Nanobody loops on a HicB antitoxin: reading an interface one change at a time

How does a binder hold a surface that is greasy, polar and charged all at once? The target here is a HicB-family antitoxin from a Pyrinomonadaceae bacterium, and the binder is a nanobody, a single antibody domain that makes most of its contacts through three variable loops. The chosen site pairs a loop rich in hydrophobic residues with a helix that shows both small greasy side chains and acidic ones. A good partner has to cover the grease without leaving the charges unanswered.

Target sequence: MNAAQYTYEAMWSEEERTFIARVTEFPSLAARGDSRGSSLRSLRRVVDAVVKDLAKSGEEIPEPSNGNKRGKK

Starting nanobody: QVQLVESGGGLVRTGGSLRLSCAASGSISENYLFKWYRQAPGLQREWIATIYLFQGRRYASSVEGRFTGSRENEETVYLYLNNLEPEDTAVYYCEVFDPELGESYWGQGTQVTVSS

A model of the two together, with the target as the first chain:
Amino acid sequence: MNAAQYTYEAMWSEEERTFIARVTEFPSLAARGDSRGSSLRSLRRVVDAVVKDLAKSGEEIPEPSNGNKRGKK
Amino acid sequence: QVQLVESGGGLVRTGGSLRLSCAASGSISENYLFKWYRQAPGLQREWIATIYLFQGRRYASSVEGRFTGSRENEETVYLYLNNLEPEDTAVYYCEVFDPELGESYWGQGTQVTVSS
């Protein structure tokens, strides 16, 4: 539900020679890709799967960390 | 493939404590979620804890304040059960959820029995 409003970033990693995408609300999650866009799309799929799993188990789903949900991510 | 082995269960008196462990073998990713569940006879399996690699822990309200999870490394998680009550009697299961494949792996379970 809130995954579209989470805070995503993708950065080039010289160490891994790839783009690494991360999401503030789930610091342990990451995805990699040949481009900023592909890494973010892969991460979004991972996040969607995690959120679906949390909902199935009845767990609380993190709220977006941005206090002002209107505007930017 | 991931294989899980739970251990640490046993018989304990009301008010007692136990430490459960879950050891994973196989390919483990930083994205995998370790979770604890329990199932008492005749009841549905109940989620009780989720252990993230970097983030804190989440607990079901029925055990919050009494149970504490920890993660020693990528392959091992613990669940400390304190101030145990007879209603905590159940088989405790460890699950690893792989969000990239949408697959779960389960251990065989470890029995916890709390006597009055």

Residues are numbered sequentially along each chain, so the nanobody numbers do not follow an antibody scheme. On the target, the loop runs from Glu25 to Ala30, with Arg32 just beyond it. The helix offers Val46, Ala49, Val50, Asp53, Leu54 and Ser57, and Glu59 and Glu60 follow. Structures and outcomes alike are computed, not measured: each verdict on binding rests on how a structure prediction model scored the interface. Every variant is compared with the parent sequence, meaning the best design so far.

Problem: In the nanobody's second loop, tyrosine 52 packs on the target's Phe26. What happens with a larger aromatic, in the change tyrosine 52 to tryptophan?

Solution: The variant is predicted to boost binding, and it becomes the parent sequence. Trp52 still packs on Phe26 and now reaches the target's Leu54 too. Nearby, the backbones of binder residues Leu53 and Phe54 gain hydrogen bonds to the target's Ser28, while Leu33 loses its packing on Val50. The likely reason is tryptophan's larger hydrophobic surface.

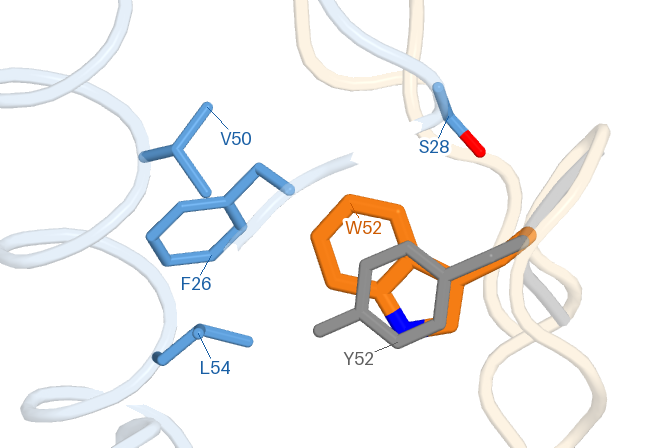
Tyrosine 52 to tryptophan, with the old side chain in gray, the new one in orange and target residues Phe26, Ser28, Val50 and Leu54 in blue. Dashes in these pictures mark polar contacts in a single prediction; the text goes by what most predictions agree on, which may be fewer bonds.

Problem: Next door, leucine 53 meets the target's Ser28 through its backbone, not its side chain. Does the side chain matter in the change leucine 53 to phenylalanine?

Solution: Predicted binding stays about level, so the parent sequence stands. Phe53 keeps the backbone hydrogen bond to Ser28. Leu33 regains Val50, but Gln55 loses its packing on Phe26 and its hydrogen bond to the backbone of Ser28. A contact made by the backbone probably tolerates a new side chain.

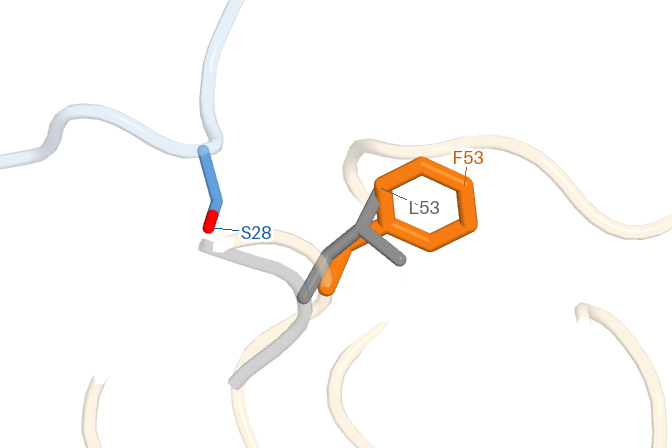
Leucine 53 to phenylalanine, with target residue Ser28.

Problem: Three aromatic or ring-bearing positions change together: phenylalanine 54 to tyrosine, phenylalanine 97 to histidine and proline 99 to tyrosine. In the parent, Phe54 packs on the target's Pro27 and Ser28 and bonds to Ser28 through its backbone; Phe97 packs on Ala49 and Asp53; Pro99 packs on Val46 and Val50. Can more polar rings do these jobs?

Solution: By the model, this variant is far less likely to bind. No placement is trustworthy enough to read new contacts from. Histidine is more polar than phenylalanine, which may suit the patch by Ala49 poorly, but the three changes can't be separated.

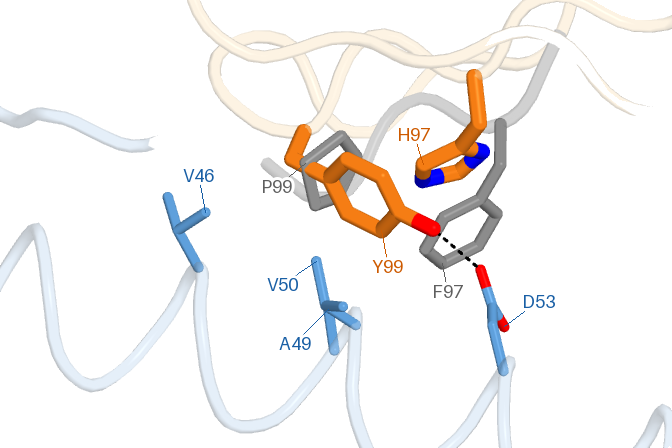
Proline 99 to tyrosine and phenylalanine 97 to histidine, with target residues Val46, Ala49, Val50 and Asp53.

Problem: Glutamate 30 forms a salt bridge with the target's Arg32, leucine 33 only grazes Asp53 and Leu54, and glutamine 55 packs on Phe26 and Pro27 while its side chain bonds to the backbone of Ser28. What follows from glutamate 30 to glutamine, leucine 33 to lysine and glutamine 55 to phenylalanine?

Solution: Predicted binding drops sharply. Lys33 does gain salt bridges with Asp53 and Glu59, but Gln30 now touches Ser28 instead of pairing with Arg32, and Phe55 leaves its old partners for the target's Pro62. Neutral glutamine cannot replace glutamate's charge, which may be part of the cost.

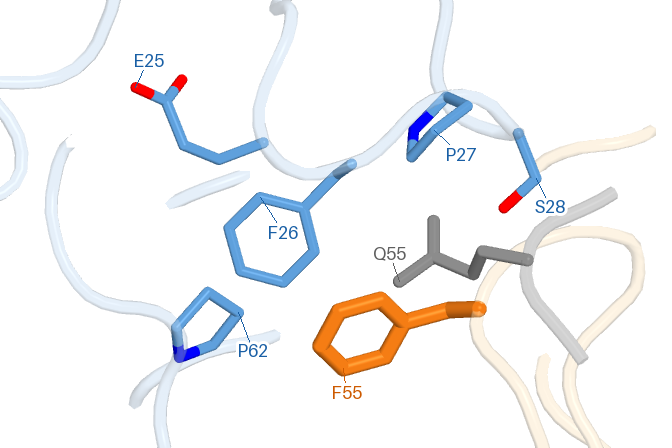
Glutamine 55 to phenylalanine, with target residues Glu25, Phe26, Pro27, Ser28 and Pro62.

Problem: Phenylalanine 54 to tyrosine returns, now with glutamine 55 to leucine and phenylalanine 97 to tryptophan. The parent's Phe54 and Gln55 both work on the target's Pro27 and Ser28, and Phe97 sits against Ala49 and Asp53. Does this mix of greasy and aromatic side chains fit?

Solution: The model rates the variant far less likely to bind, and it finds no dependable arrangement of the two partners. Leucine lacks the polar group that lets Gln55 bond to Ser28's backbone, a plausible contributor among three.

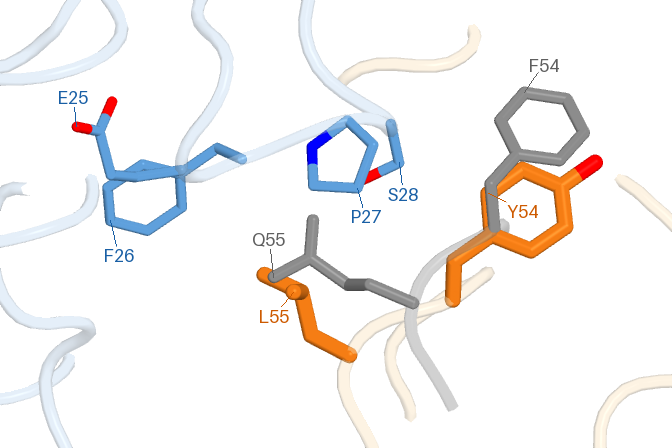
Glutamine 55 to leucine and phenylalanine 54 to tyrosine, with target residues Glu25, Phe26, Pro27 and Ser28.

Problem: Here glutamine 55 changes alone, to isoleucine. The parent's side chain packs on the target's Phe26 and Pro27 and hydrogen bonds to the backbone of Ser28. Is packing enough by itself?

Solution: The change is predicted to diminish binding severely, and the modelled complex becomes too uncertain to interpret. Since nothing else differs, the loss belongs to this position. Isoleucine is greasy but cannot make a side-chain hydrogen bond, which is the likely reason.

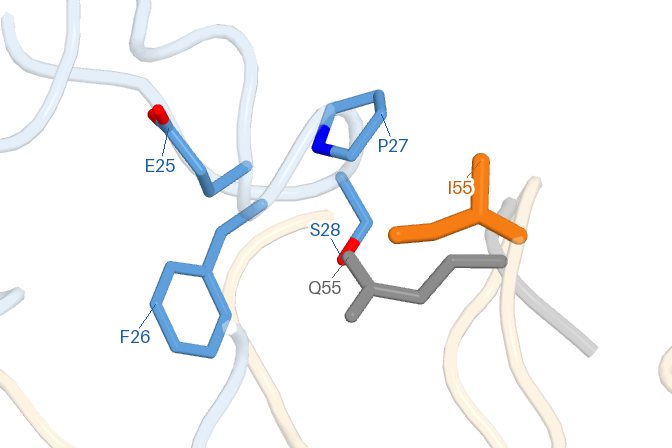
Glutamine 55 to isoleucine, with target residues Glu25, Phe26, Pro27 and Ser28.

Problem: Leucine 53, whose backbone bonds to the target's Ser28, changes to methionine. Does a flexible side chain of similar greasiness alter anything?

Solution: Hardly: predicted binding is about the same, and the parent sequence is kept. Met53 just grazes Ser28, and the steady backbone bond is no longer seen. The two side chains are similar in size and polarity, which probably explains the small effect.

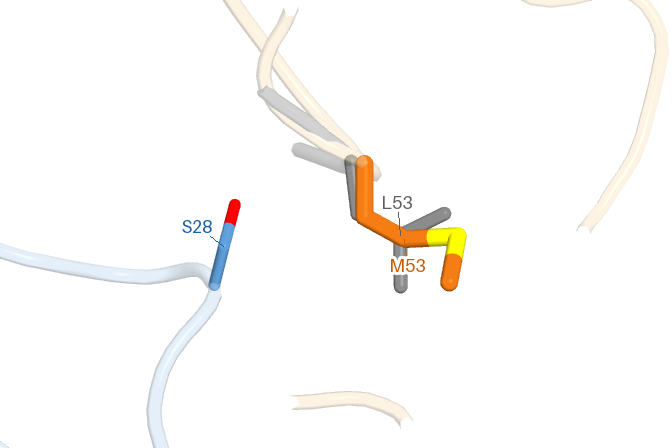
Leucine 53 to methionine, with target residue Ser28.

Problem: Threonine 50 hydrogen bonds to the target's Glu59, Gln55 holds Phe26, Pro27 and Ser28, and Phe97 packs on Ala49 and Asp53. What if they become valine 50, valine 55 and tyrosine 97?

Solution: The variant is much less likely to bind, by the model, and its contacts can't be resolved. Both valines remove side-chain hydrogen bonding from places where the parent uses it. That fits the loss, though the share due to each change is unknown.

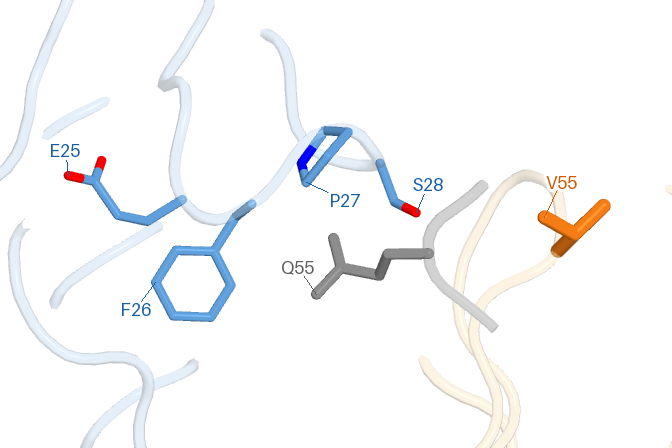
Glutamine 55 to valine, with the variant laid onto the earlier design's pose and target residues Glu25, Phe26, Pro27 and Ser28.

Problem: Asparagine 31, in the first loop, packs on the target's Leu29 and bonds to the backbone of Ala30. It changes to aspartate, together with threonine 50 to serine and phenylalanine 54 to tyrosine. Thr50 bonds to Glu59, and Phe54 covers Pro27 and Ser28. Are these close relatives close enough?

Solution: Apparently not as a set: binding is predicted to fall steeply, with no reliable pose to examine. Aspartate brings a negative charge to a spot where neutral asparagine sat, a possible cause that this combination cannot isolate.

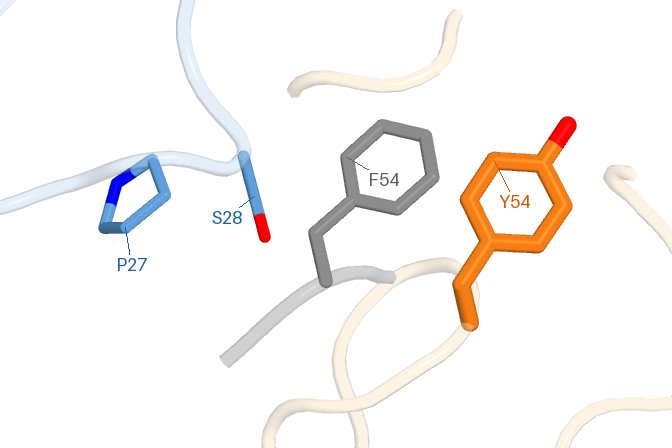
Phenylalanine 54 to tyrosine, with the variant laid onto the earlier design's pose and target residues Pro27 and Ser28.

Problem: Arginine 58 has no steady contact in the parent, proline 99 packs on the target's Val46 and Val50, and glutamate 100 only brushes Val46. Is there room for arginine 58 to lysine, proline 99 to tryptophan and glutamate 100 to tyrosine?

Solution: The model predicts a large loss of binding and offers no trustworthy contacts. Lysine keeps arginine's positive charge, so suspicion falls more naturally on the two bulky aromatics in the third loop, but that remains an inference.

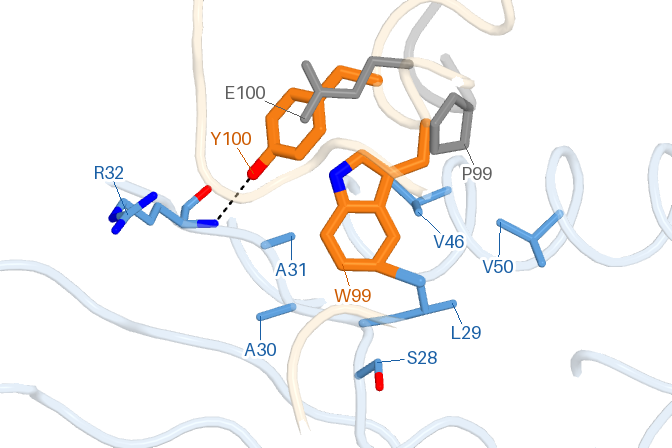
Proline 99 to tryptophan and glutamate 100 to tyrosine, with target residues Ser28, Leu29, Ala30, Ala31, Arg32, Val46 and Val50.

Problem: Trp52 packs on the target's Phe26 and Leu54, Asn31 on Leu29 with a bond to Ala30's backbone, and Phe97 on Ala49 and Asp53. Can tryptophan 52 to phenylalanine, asparagine 31 to serine and phenylalanine 97 to tryptophan preserve this?

Solution: Together they make the variant far less likely to bind, by the model, and the interface is left undefined. Phenylalanine and serine are both smaller than the residues they replace, so lost reach is one possible reason.

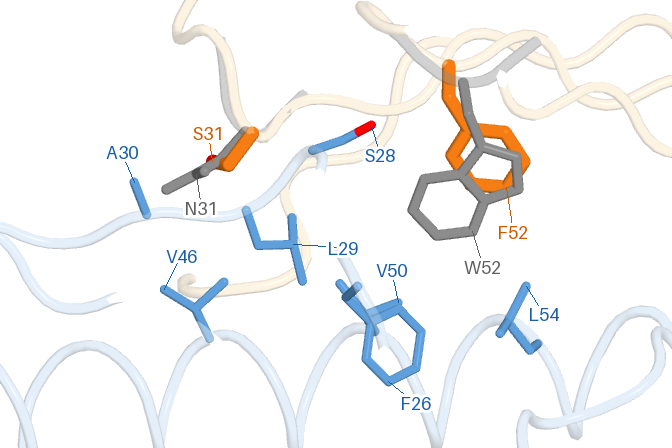
Tryptophan 52 to phenylalanine and asparagine 31 to serine, with the variant laid onto the earlier design's pose and target residues Phe26, Ser28, Leu29, Ala30, Val46, Val50 and Leu54.

Problem: What if the second loop turns greasier, through threonine 50 to isoleucine, leucine 53 to valine and arginine 58 to phenylalanine? In the parent, Thr50 bonds to the target's Glu59, Leu53's backbone bonds to Ser28, and Arg58 has no steady partner.

Solution: Predicted binding suffers badly, and the nanobody sits differently. Ile50 packs on the target's Val50 and Phe58 on Phe26 and Leu29, while Val53 has no steady contact. The added packing doesn't compensate; losing the polar contact with Glu59 may contribute.

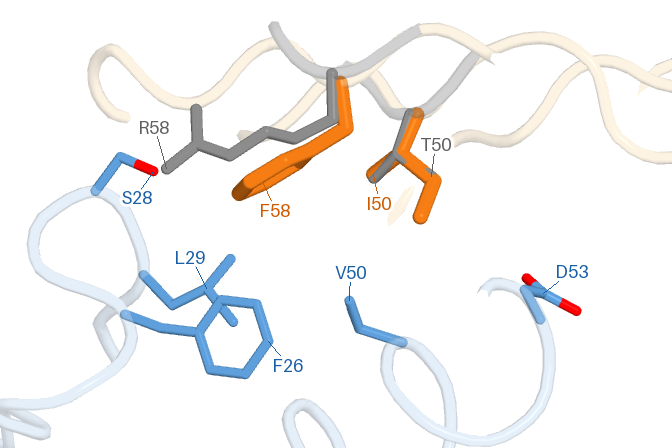
Arginine 58 to phenylalanine and threonine 50 to isoleucine, with the old binder laid onto the new pose and target residues Phe26, Ser28, Leu29, Val50 and Asp53.

Problem: Glutamate 30 to asparagine, tryptophan 52 to serine and phenylalanine 97 to tyrosine touch three parent contacts: the salt bridge with the target's Arg32, the packing on Phe26 and Leu54, and the packing on Ala49 and Asp53. How much can be swapped at once?

Solution: The model sees roughly equal binding, so the parent sequence stays, but the pose is different. Asn30 only skims Arg32, Ser52 bonds to Ser28's backbone, and Tyr97 packs on Arg45 and Ala49. These contacts don't clearly explain why the prediction holds level.

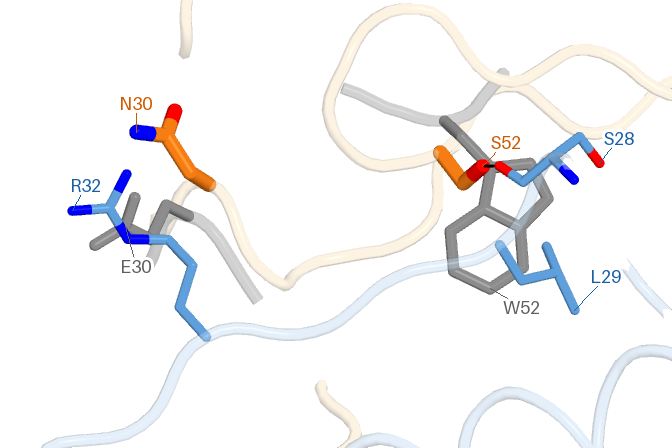
Tryptophan 52 to serine and glutamate 30 to asparagine, with the old binder laid onto the new pose and target residues Ser28, Leu29 and Arg32.

Problem: In the third loop, glutamate 95 lies near the target's Asp53, a like charge. It changes to tyrosine, alongside phenylalanine 97 to isoleucine and proline 99 to valine. Phe97 packs on Ala49 and Asp53, and Pro99 on Val46 and Val50. Does removing the repulsion help?

Solution: Not in this company: binding is predicted to be greatly diminished, and no firm contacts emerge. Isoleucine lacks phenylalanine's aromatic ring, which may matter, but any benefit or harm from Tyr95 is hidden by its neighbors.

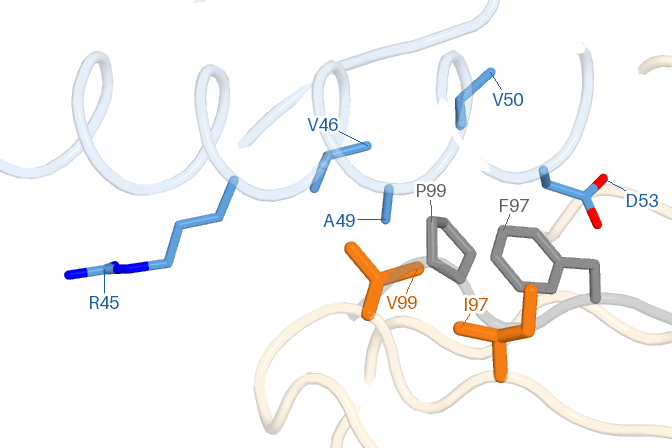
Proline 99 to valine and phenylalanine 97 to isoleucine, with target residues Arg45, Val46, Ala49, Val50 and Asp53.

Problem: Phenylalanine 54 packs on the target's Pro27 and Ser28 and bonds to Ser28 through its backbone; it changes to threonine. Leucine 101 to glutamate and glycine 102 to valine come along, at positions with no steady target contact. Is a small polar residue a fair trade for the ring?

Solution: This variant is more likely to bind, by the model, and becomes the parent sequence. Thr54 gives up the packing, keeps the backbone bond and adds a hydrogen bond to Ser28. Glu101 still has no steady contact, and Val102 lightly touches Ala49. Threonine's hydroxyl suits polar Ser28, a likely but unisolated reason.

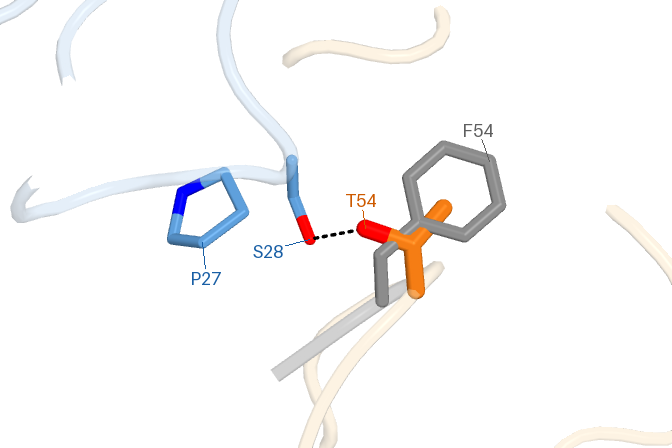
Phenylalanine 54 to threonine, with target residues Pro27 and Ser28.

Problem: In the new parent, Glu30 pairs with the target's Arg32, Arg58 pairs with Glu60, and Phe97 packs on Ala49 and Asp53. What do glutamate 30 to aspartate, arginine 58 to tyrosine and phenylalanine 97 to tyrosine do?

Solution: They are predicted to weaken binding greatly, and the pose shifts. Asp30 keeps the salt bridge, Tyr58 packs on Phe26, Leu29 and Val50, and Tyr97 moves to Arg45 and Ala49. Asn31 trades Leu29 and Ala30 for Ala31 and Arg32, and Lys35 loses a bond to Ser57. Tyrosine cannot replace Arg58's charge, but the contacts don't fully account for so large a drop.

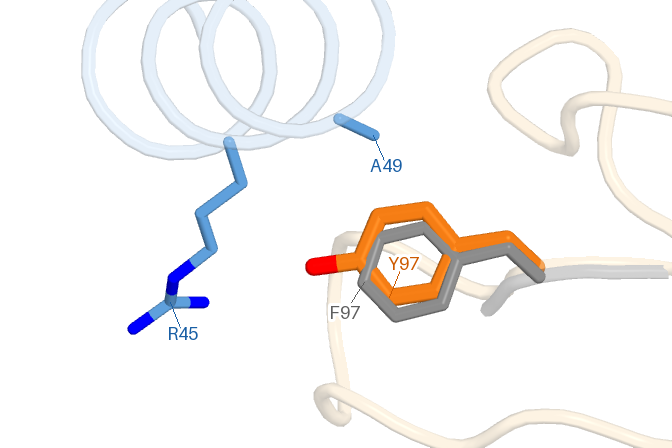
Phenylalanine 97 to tyrosine, with the old binder laid onto the new pose and target residues Arg45 and Ala49.

Problem: Lysine 35 forms salt bridges with the target's Asp53 and Glu59 and a hydrogen bond to Ser57. What does the single change lysine 35 to leucine reveal?

Solution: Predicted binding collapses, and the model no longer commits to an interface. With only one change, the loss can be assigned to this position. Leucine carries no charge, so two acidic residues probably go unanswered.

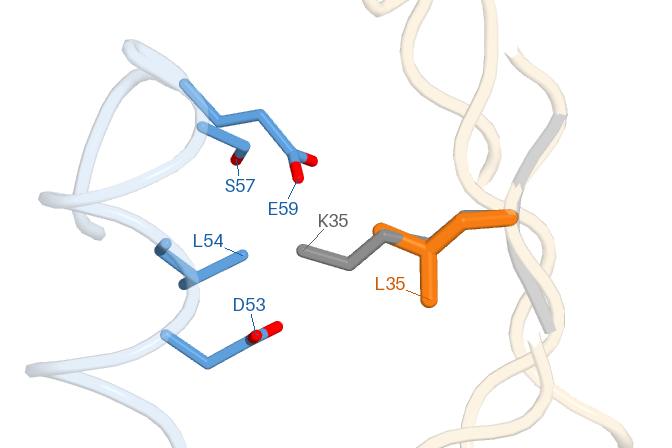
Lysine 35 to leucine, with the variant laid onto the earlier design's pose and target residues Asp53, Leu54, Ser57 and Glu59.

Problem: Glutamate 100 lightly touches the target's Val46. Does shortening it, in the change glutamate 100 to aspartate, make a difference?

Solution: No clear one: the variant is about as likely to bind as the parent sequence, which is retained. Asp100 makes the same light contact. The charge is unchanged and the contact was slight to begin with, so a small effect is unsurprising.

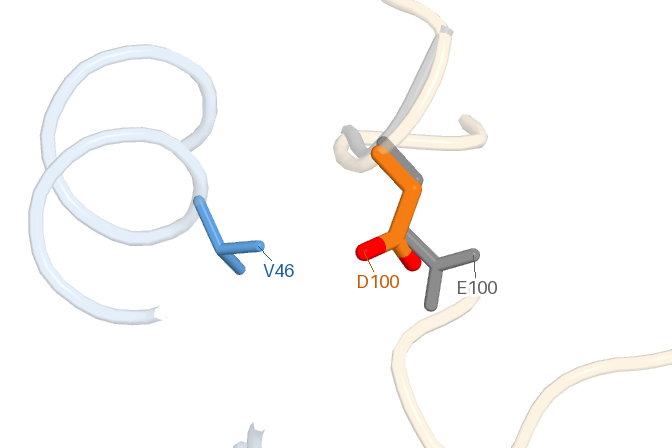
Glutamate 100 to aspartate, with target residue Val46.

Problem: Glutamine 55 now packs on the target's Pro27, Phe97 on Ala49 and Asp53, and Val102 barely meets Ala49. Can valine 55, tyrosine 97 and methionine 102 take over?

Solution: The model says binding would be much weaker, and it gives no settled pose. Valine again replaces a polar side chain with a purely greasy one at position 55, which may be part of the reason; the other two changes keep the blame shared.

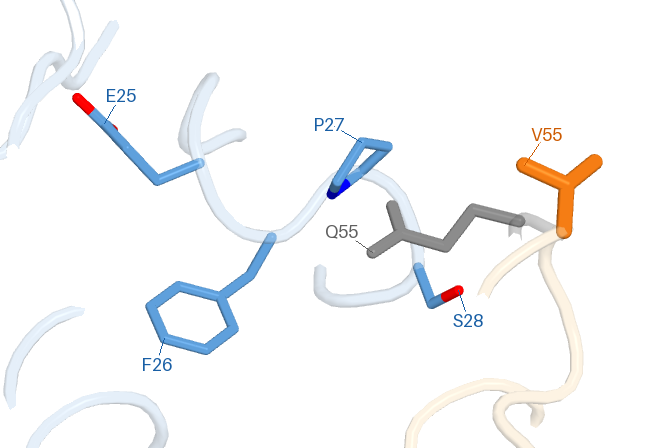
Glutamine 55 to valine, with the variant laid onto the earlier design's pose and target residues Glu25, Phe26, Pro27 and Ser28.

The best design is therefore the parent carrying Trp52, Thr54, Glu101 and Val102. It is predicted to bind far better than the starting nanobody, with a confidently modelled interface.

Final nanobody: QVQLVESGGGLVRTGGSLRLSCAASGSISENYLFKWYRQAPGLQREWIATIWLTQGRRYASSVEGRFTGSRENEETVYLYLNNLEPEDTAVYYCEVFDPEEVESYWGQGTQVTVSS

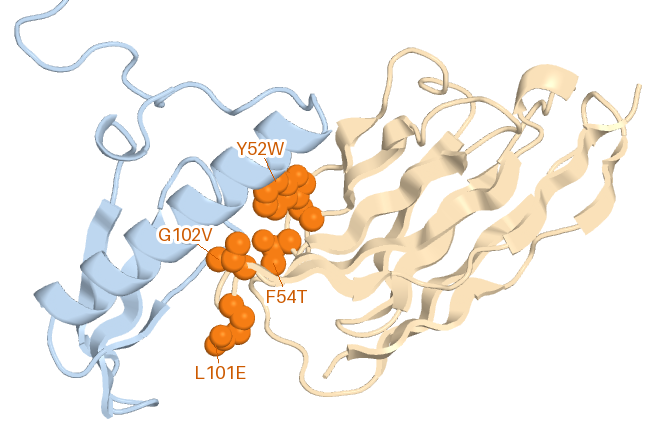
The whole final complex, with the target in pale blue, the binder in pale orange and the side chains that differ from the start as orange spheres.

What does this target want from a binder? The predictions favor a positive charge at binder position 35, facing the target's Asp53 and Glu59, and a polar glutamine at 55, beside Pro27 and Ser28. Both rest on single changes: leucine at 35 and isoleucine at 55 each cost a great deal. Leucine, valine and phenylalanine at 55 also appear only in losing combinations.

At 52, a broad aromatic is favored over Phe26 and Leu54, since tryptophan alone improves on tyrosine. Serine held level in one combination with a different pose, so the ring isn't proven essential. At 54, small, polar threonine looks promising against Ser28, while tyrosine appears only in losing sets; neither was tested alone. Position 53 tolerates phenylalanine and methionine, and 100 tolerates aspartate.

Other positions call for caution. Keeping Thr50 near Glu59, Asn31 by Leu29 and Ala30, and Pro99 against Val46 and Val50 is the safer reading, as every replacement tried there came in a losing group. Phe97 is similar, except that tyrosine was once part of a variant that held level. An acid at 30 can pair with Arg32, though keeping that pair did not rescue a variant. Above all, the predictions advise against trading polar or charged contacts for grease alone, and against changing several contact residues at once.